Shaping a minibinder against a Sphingobium calcium-binding repeat protein

A protein surface that mixes exposed aromatic rings with charged side chains poses a chemical problem: a binder must cover the rings without stranding the charges away from water. Such a site, built from strands and loops, was the target here, on a hemolysin-type calcium-binding repeat-containing protein from Sphingobium.

The target sequence, possibly one domain of the protein, was: MAVIKGTPGNGNTADDLTGTDASDQIAGGDGNDRIRGGLGDDFISGGAGDDGITGNQGDDLLFGGDGNDDLNGGADYDTAQYRGALSDYTIYLNDRGEVIIIDSVGGRDGRDTLKNIEALKFWENGAYKTYAIADILP

The starting minibinder, 73 residues long, was: QSRRARRQQQQQQQLLGMSNRELFDELWDQAMAEIVPDPSQPPTREQEEEGGEQAFDAMQDVLRRRRRRRRRG

The predicted pose of the binder on its target:
Amino acid sequence: MAVIKGTPGNGNTADDLTGTDASDQIAGGDGNDRIRGGLGDDFISGGAGDDGITGNQGDDLLFGGDGNDDLNGGADYDTAQYRGALSDYTIYLNDRGEVIIIDSVGGRDGRDTLKNIEALKFWENGAYKTYAIADILP
Amino acid sequence: QSRRARRQQQQQQQLLGMSNRELFDELWDQAMAEIVPDPSQPPTREQEEEGGEQAFDAMQDVLRRRRRRRRRG
């Protein structure tokens, strides 16, 4: 069980962070980061910037943060989290089987590409609400 | 014991029985209910990160209690 953070002294510097074989908390911070959770059920925040996040194995919770992020949940049951309500987002499946999710609110969650993610978590009516992606996509 | 204390003990027993995903989701909801001062506004990125940290810390405490129960049971 580890808490892993990107390098704060460089602010906008891209980091390359890898978790342990246990459940970890990983935060990339500012910059366009690459983050791998490893084994275990991980919590991963990309932070600001355009991040690449891979949960790998375990039931992972991925928060891309600001910017345009690539989120890959990996194996098992993974959830991507967003700050707005479901109605704030345009969500569709591209021809590669990836979920595209676009925030209508500028300067917030941006445009993310999701794969191997089974659930989405949105902030609605003062609390998070979780949706299975199968219930959202046709 | 107060009514609040009994409910907190009852809630702790429910957390010990949850799957790991259910546990983390519940702990995050609890953290965000305390962190977000105006729930009609979306949380900021910093508030979500703080909530995740609090949920992660709380989850470690529950998982340690689950290990102690297995060793004693």

All structures and effects on binding described here were inferred by computation, not measured. Each design was made from the best one so far, the incumbent, and compared with it. Residues belong to the binder unless marked as the target's.

The first design carried F24I, in helix 2. The starting binder could not be placed reliably on the target, so F24 had no assignable partners. Predicted binding was about unchanged, and the start remained the incumbent. I24 found no lasting contact.

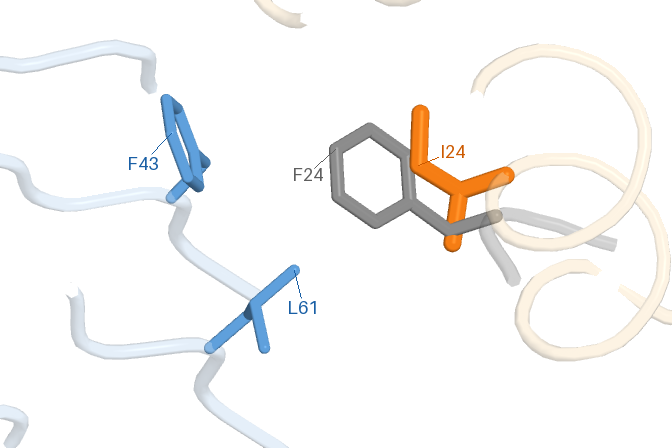
F24I near target F43 and L61, with the old side chain gray, the new one orange and target residues blue. Throughout, dashed lines are the polar contacts of just the one model drawn; a bond that most other predictions lack is treated as absent in the text.

Next came E48V, in helix 3, where the glutamate's partners were likewise unknown. The design was predicted to bind more tightly and became the incumbent. V48 rested against target F63, suggesting that a small nonpolar group suited this ring better than a carboxylate, which is costly to remove from water.

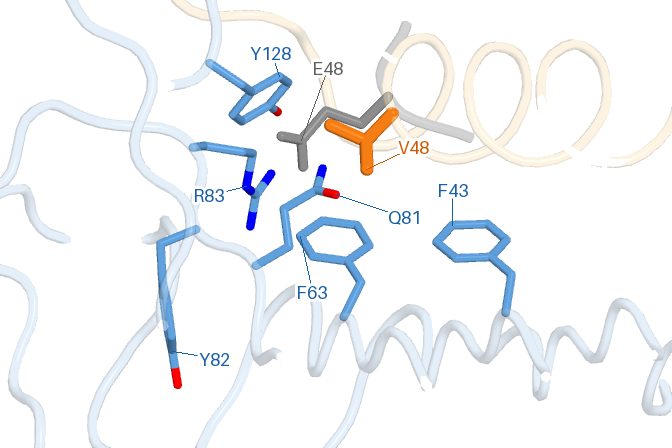
E48V with target F43, F63, Q81, Y82, R83 and Y128.

D25Y/Q41I/R45Y altered helix 2, helix 3 and the loop between them. D25 had formed a salt bridge with target K121, and Q41 a backbone hydrogen bond to target W123. R45 had lain against target G47 and F63 while pairing with target D66. The combination was expected to hurt and was dropped. No reliable binding mode remained, possibly because the salt bridges were gone, though no single substitution could be blamed.

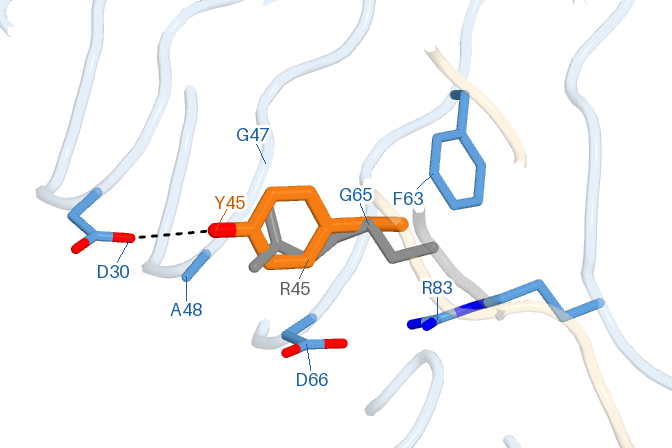
R45Y with target D30, G47, A48, F63, G65, D66 and R83.

M32R/R45V/V48E replaced a helix 2 methionine lying on target Y128, the arginine paired with target D66, and the valine on target F63. This design was predicted to bind more weakly. Its placement was uncertain, plausibly because it put charges at nonpolar contacts while removing a charge that had a partner.

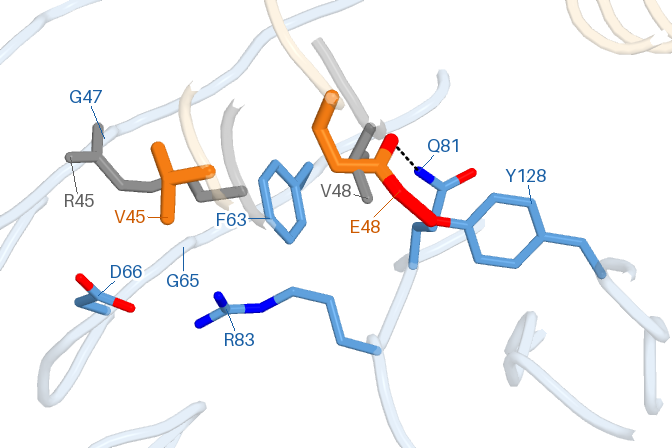
R45V/V48E with target G47, F63, G65, D66, Q81, R83 and Y128.

P42F changed a loop proline that only grazed target R83, R108 and W123. The substitution was predicted to be severely damaging, and no dependable complex emerged. Such light contacts did not explain the loss. Proline restricts the backbone, so P42 may have held the loop in shape.

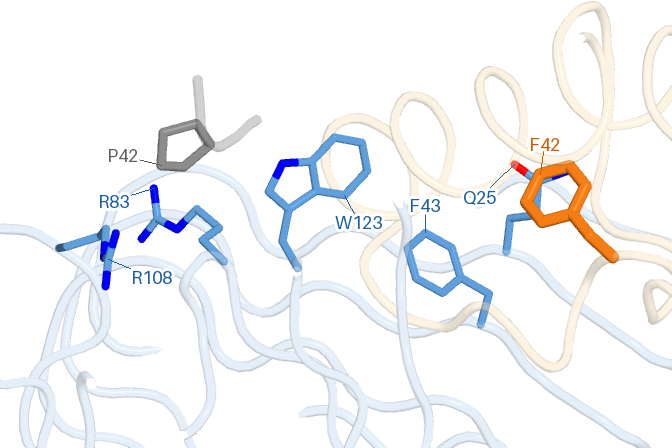
P42F overlaid on the incumbent's pose, with target Q25, F43, R83, R108 and W123.

W28I replaced a helix 2 tryptophan that spanned target F43, L61, Q81 and Y128. It was expected to help, and joined E48V in the incumbent. I28 kept only target Y128, and F56 lost touch with target D41. The contacts alone did not account for the gain, but a smaller side chain may have let the helices settle more comfortably.

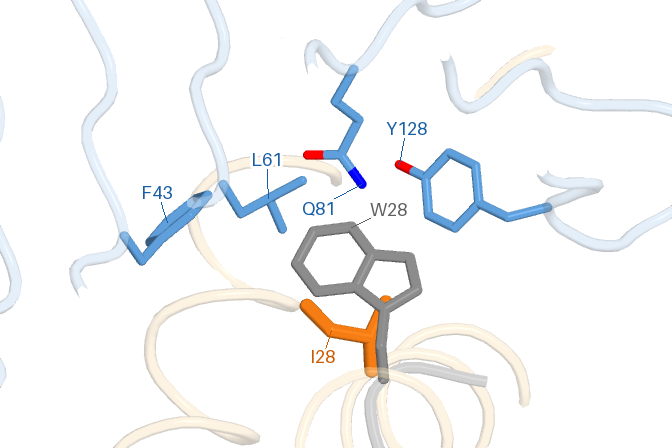
W28I with target F43, L61, Q81 and Y128.

G52I added a branched side chain in helix 3, where glycine had just brushed target F43. Weaker binding was predicted, so glycine stayed. I52 reached target L61 and F63, and R45 and M59 gained contacts. However, P39 left target G126, Q41 lost its hydrogen bond to target W123, and F56 left target M1. The added bulk probably shifted the binder at the expense of other regions.

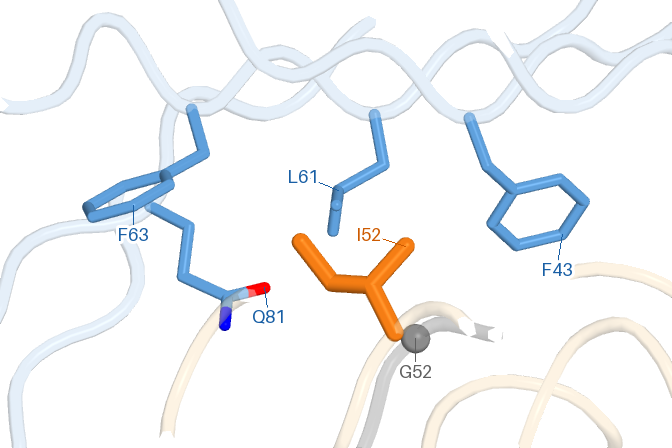
G52I with target F43, L61, F63 and Q81.

R45D reversed the charge of the arginine that touched target G47 and F63 and paired with target D66. The reversal was predicted to be damaging. D45 gained a salt bridge to target R83 and a hydrogen bond to the backbone of target D66, but sat near the negative charges of target D66 and D109. Repulsion likely outweighed the gains, and the link from Q41 to target W123 also disappeared.

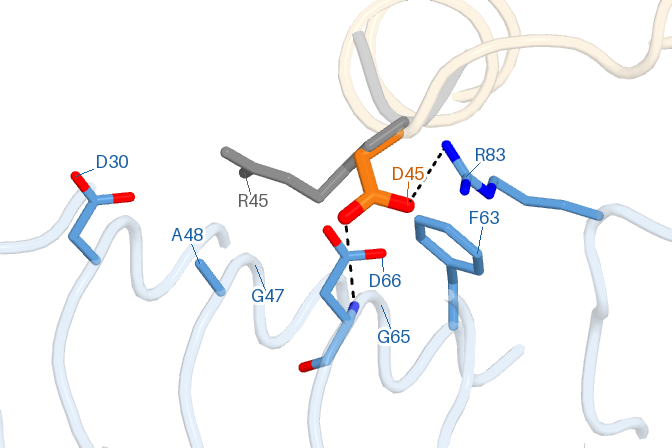
R45D with target D30, G47, A48, F63, G65, D66 and R83.

In N20D/E49D/Q54F, the helix 2 asparagine had scarcely reached target D41. In helix 3, E49 had hydrogen-bonded to target S45 and leaned on target F63, while Q54 had no regular partner. Together the substitutions were expected to hurt, and none was kept. D20 lay near the like charge of target D41, the shorter D49 kept its hydrogen bond but lost target F63, and F54 remained unengaged. Either aspartate could have contributed.

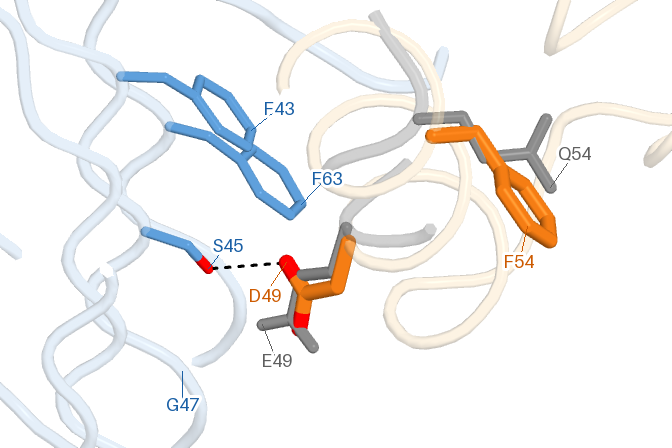
E49D/Q54F with target F43, S45, G47 and F63.

I28Y put a phenol ring where isoleucine touched target Y128. The design was predicted to bind more weakly than the incumbent. Y28 kept that contact and hydrogen-bonded to target Q81, but R21, F24 and M32 parted from target Y77, L61 and Y128, respectively. The ring may have displaced helix 2, costing more than a hydrogen bond could repay.

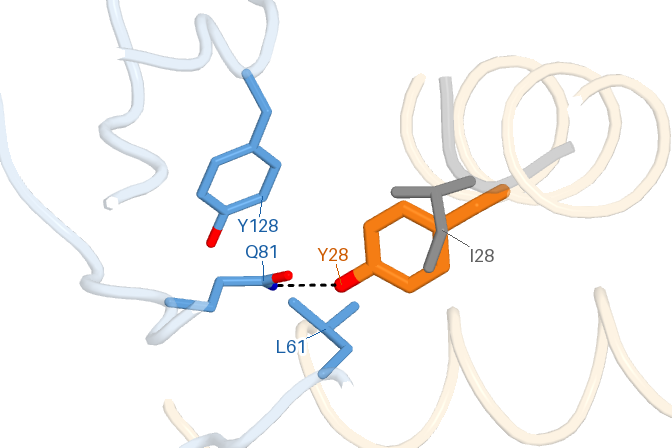
I28Y with target L61, Q81 and Y128.

V48A trimmed a valine that by then contacted target F63, Q81 and R83. It was predicted to be tolerated, with no clear gain, so valine was retained. A48 still touched target F63, while R45 picked up target G65 and E53 target F43. A small nonpolar contact with the ring appeared sufficient.

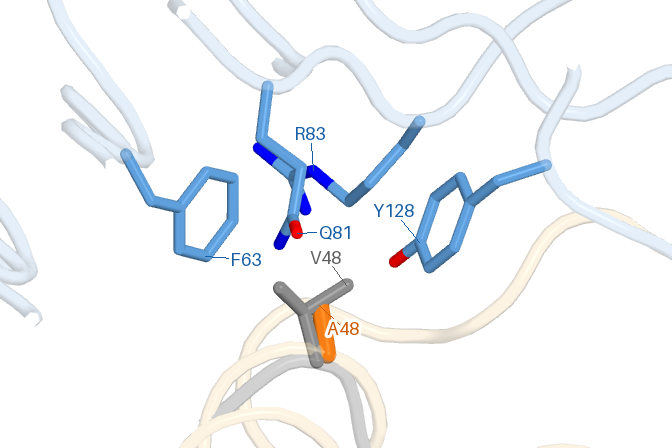
V48A with target F63, Q81, R83 and Y128.

F24Y/P42Y/P43Y placed tyrosines where F24 had met target L61, P42 had skimmed target R83, R108 and W123, and P43 had rested on target W123. Far weaker binding was predicted, with no trustworthy placement. Losing the loop prolines was a likely cause, consistent with P42F, although F24Y could not be cleared.

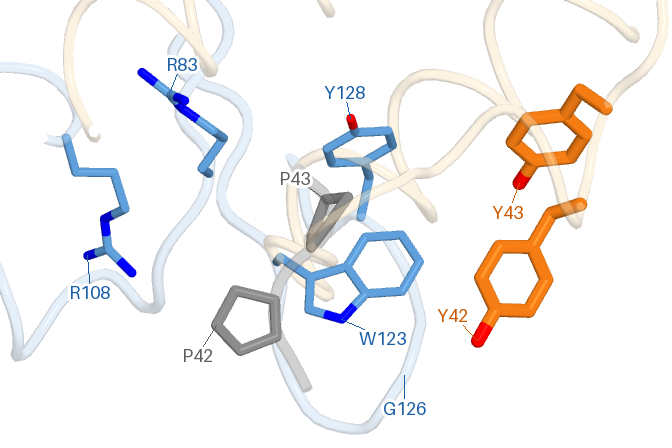
P42Y/P43Y overlaid on the incumbent's pose, with target R83, R108, W123, G126 and Y128.

P43W changed only the proline lying against target W123. It was expected to hurt badly, and the binder again lacked a well-defined position. Proline offers both a stiff backbone and a compact ring that fits against aromatic faces, and tryptophan presumably could not replace that combination.

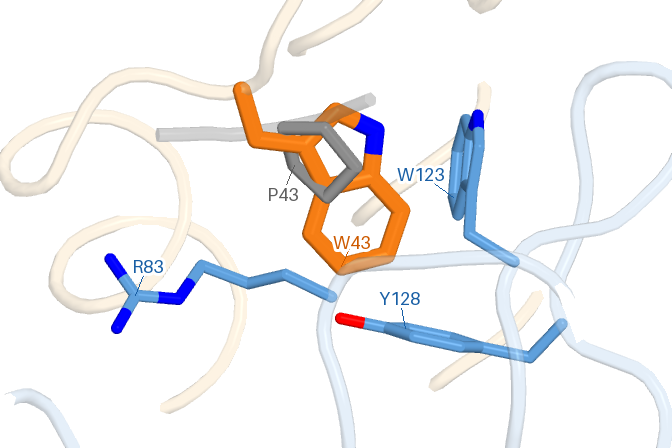
P43W overlaid on the incumbent's pose, with target R83, W123 and Y128.

N20D/F24I/G52A replaced the phenylalanine on target L61, along with N20 and G52, which lightly touched target D41 and F43, respectively. The set was predicted to be advantageous and was carried forward. D20 hydrogen-bonded to target S23, both D20 and I24 lay against target D41, and A52 met target F43. R21 gained a backbone hydrogen bond to target D41 while giving up its salt bridge with target D59 and its contact with target Y77. The smaller I24 may have let helix 2 reseat, with alanine filling a space too tight for isoleucine. Credit could not be divided, and the earlier appearances of N20D and F24I without benefit suggested that context mattered.

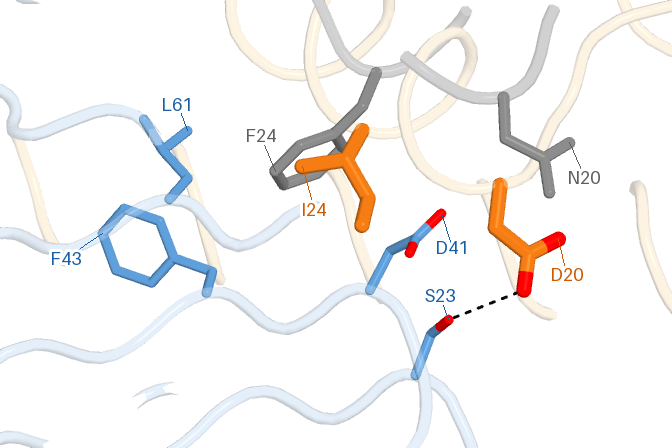
N20D/F24I with target S23, D41, F43 and L61.

P43R put an arginine in place of the loop proline resting on target W123. The substitution was predicted to be severely damaging, so proline stayed. No reliable complex formed, presumably because arginine, like the large aromatics tried here, supplied neither proline's stiffness nor its compact ring.

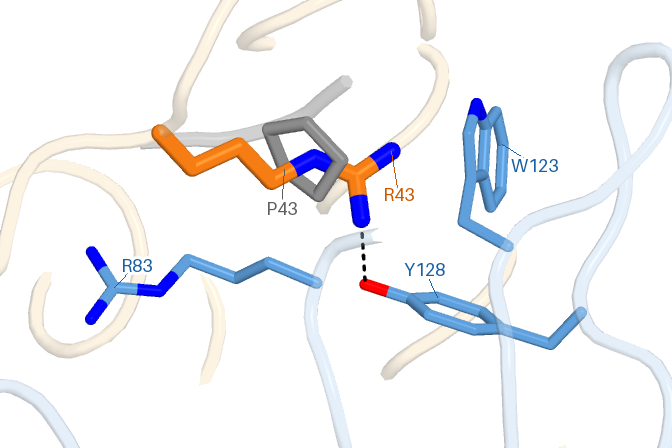
P43R with target R83, W123 and Y128.

I28W restored the original tryptophan where isoleucine now touched target F43 and Y128. The design was predicted to bind far more weakly and was discarded. W28 kept these partners and added target Q81, and R21 regained its earlier ones, but D20 lost its hold on target S23 and D41. As with tyrosine, a large ring here seemed to disturb the seating of helix 2.

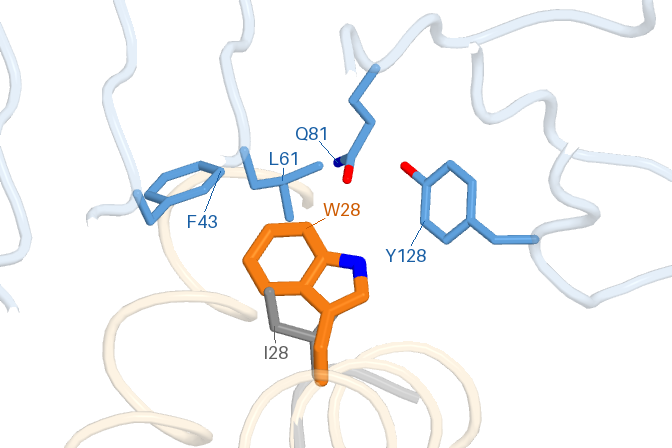
I28W with target F43, L61, Q81 and Y128.

The best design overall carried N20D/F24I/W28I/E48V/G52A. It was predicted to bind far more tightly than the start, with a confidently modelled interface.

Its sequence was: QSRRARRQQQQQQQLLGMSDRELIDELIDQAMAEIVPDPSQPPTREQVEEGAEQAFDAMQDVLRRRRRRRRRG

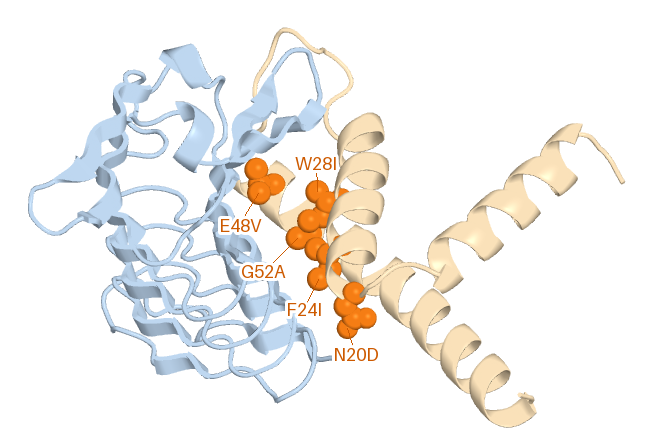
The final complex, with the target pale blue, the binder pale orange and side chains that differ from the start as orange spheres.

For this target, the predictions favored modest nonpolar side chains over the aromatic patch: isoleucine at binder position 28 against target F43 and Y128, and valine or alanine at 48 against target F63. Alanine at 52 was favored as part of a set with D20 and I24. The loop did best with prolines at 42 and 43, the latter joining M32 and V36 around target W123.

Around that core, the preferred model paired R45 with target D66, D25 with target K121, E53 with target K5, and E49 with target S45, while R21 hydrogen-bonded to target D41, D60 and T79, and F56 covered target M1 and F43. The predictions argued against aromatic rings at 28, a bulky branch at 52, acids at 45 or 48, and replacing the prolines at 42 or 43. Side chains that fitted without disturbing their neighbors generally fared better than those that simply reached more of the target.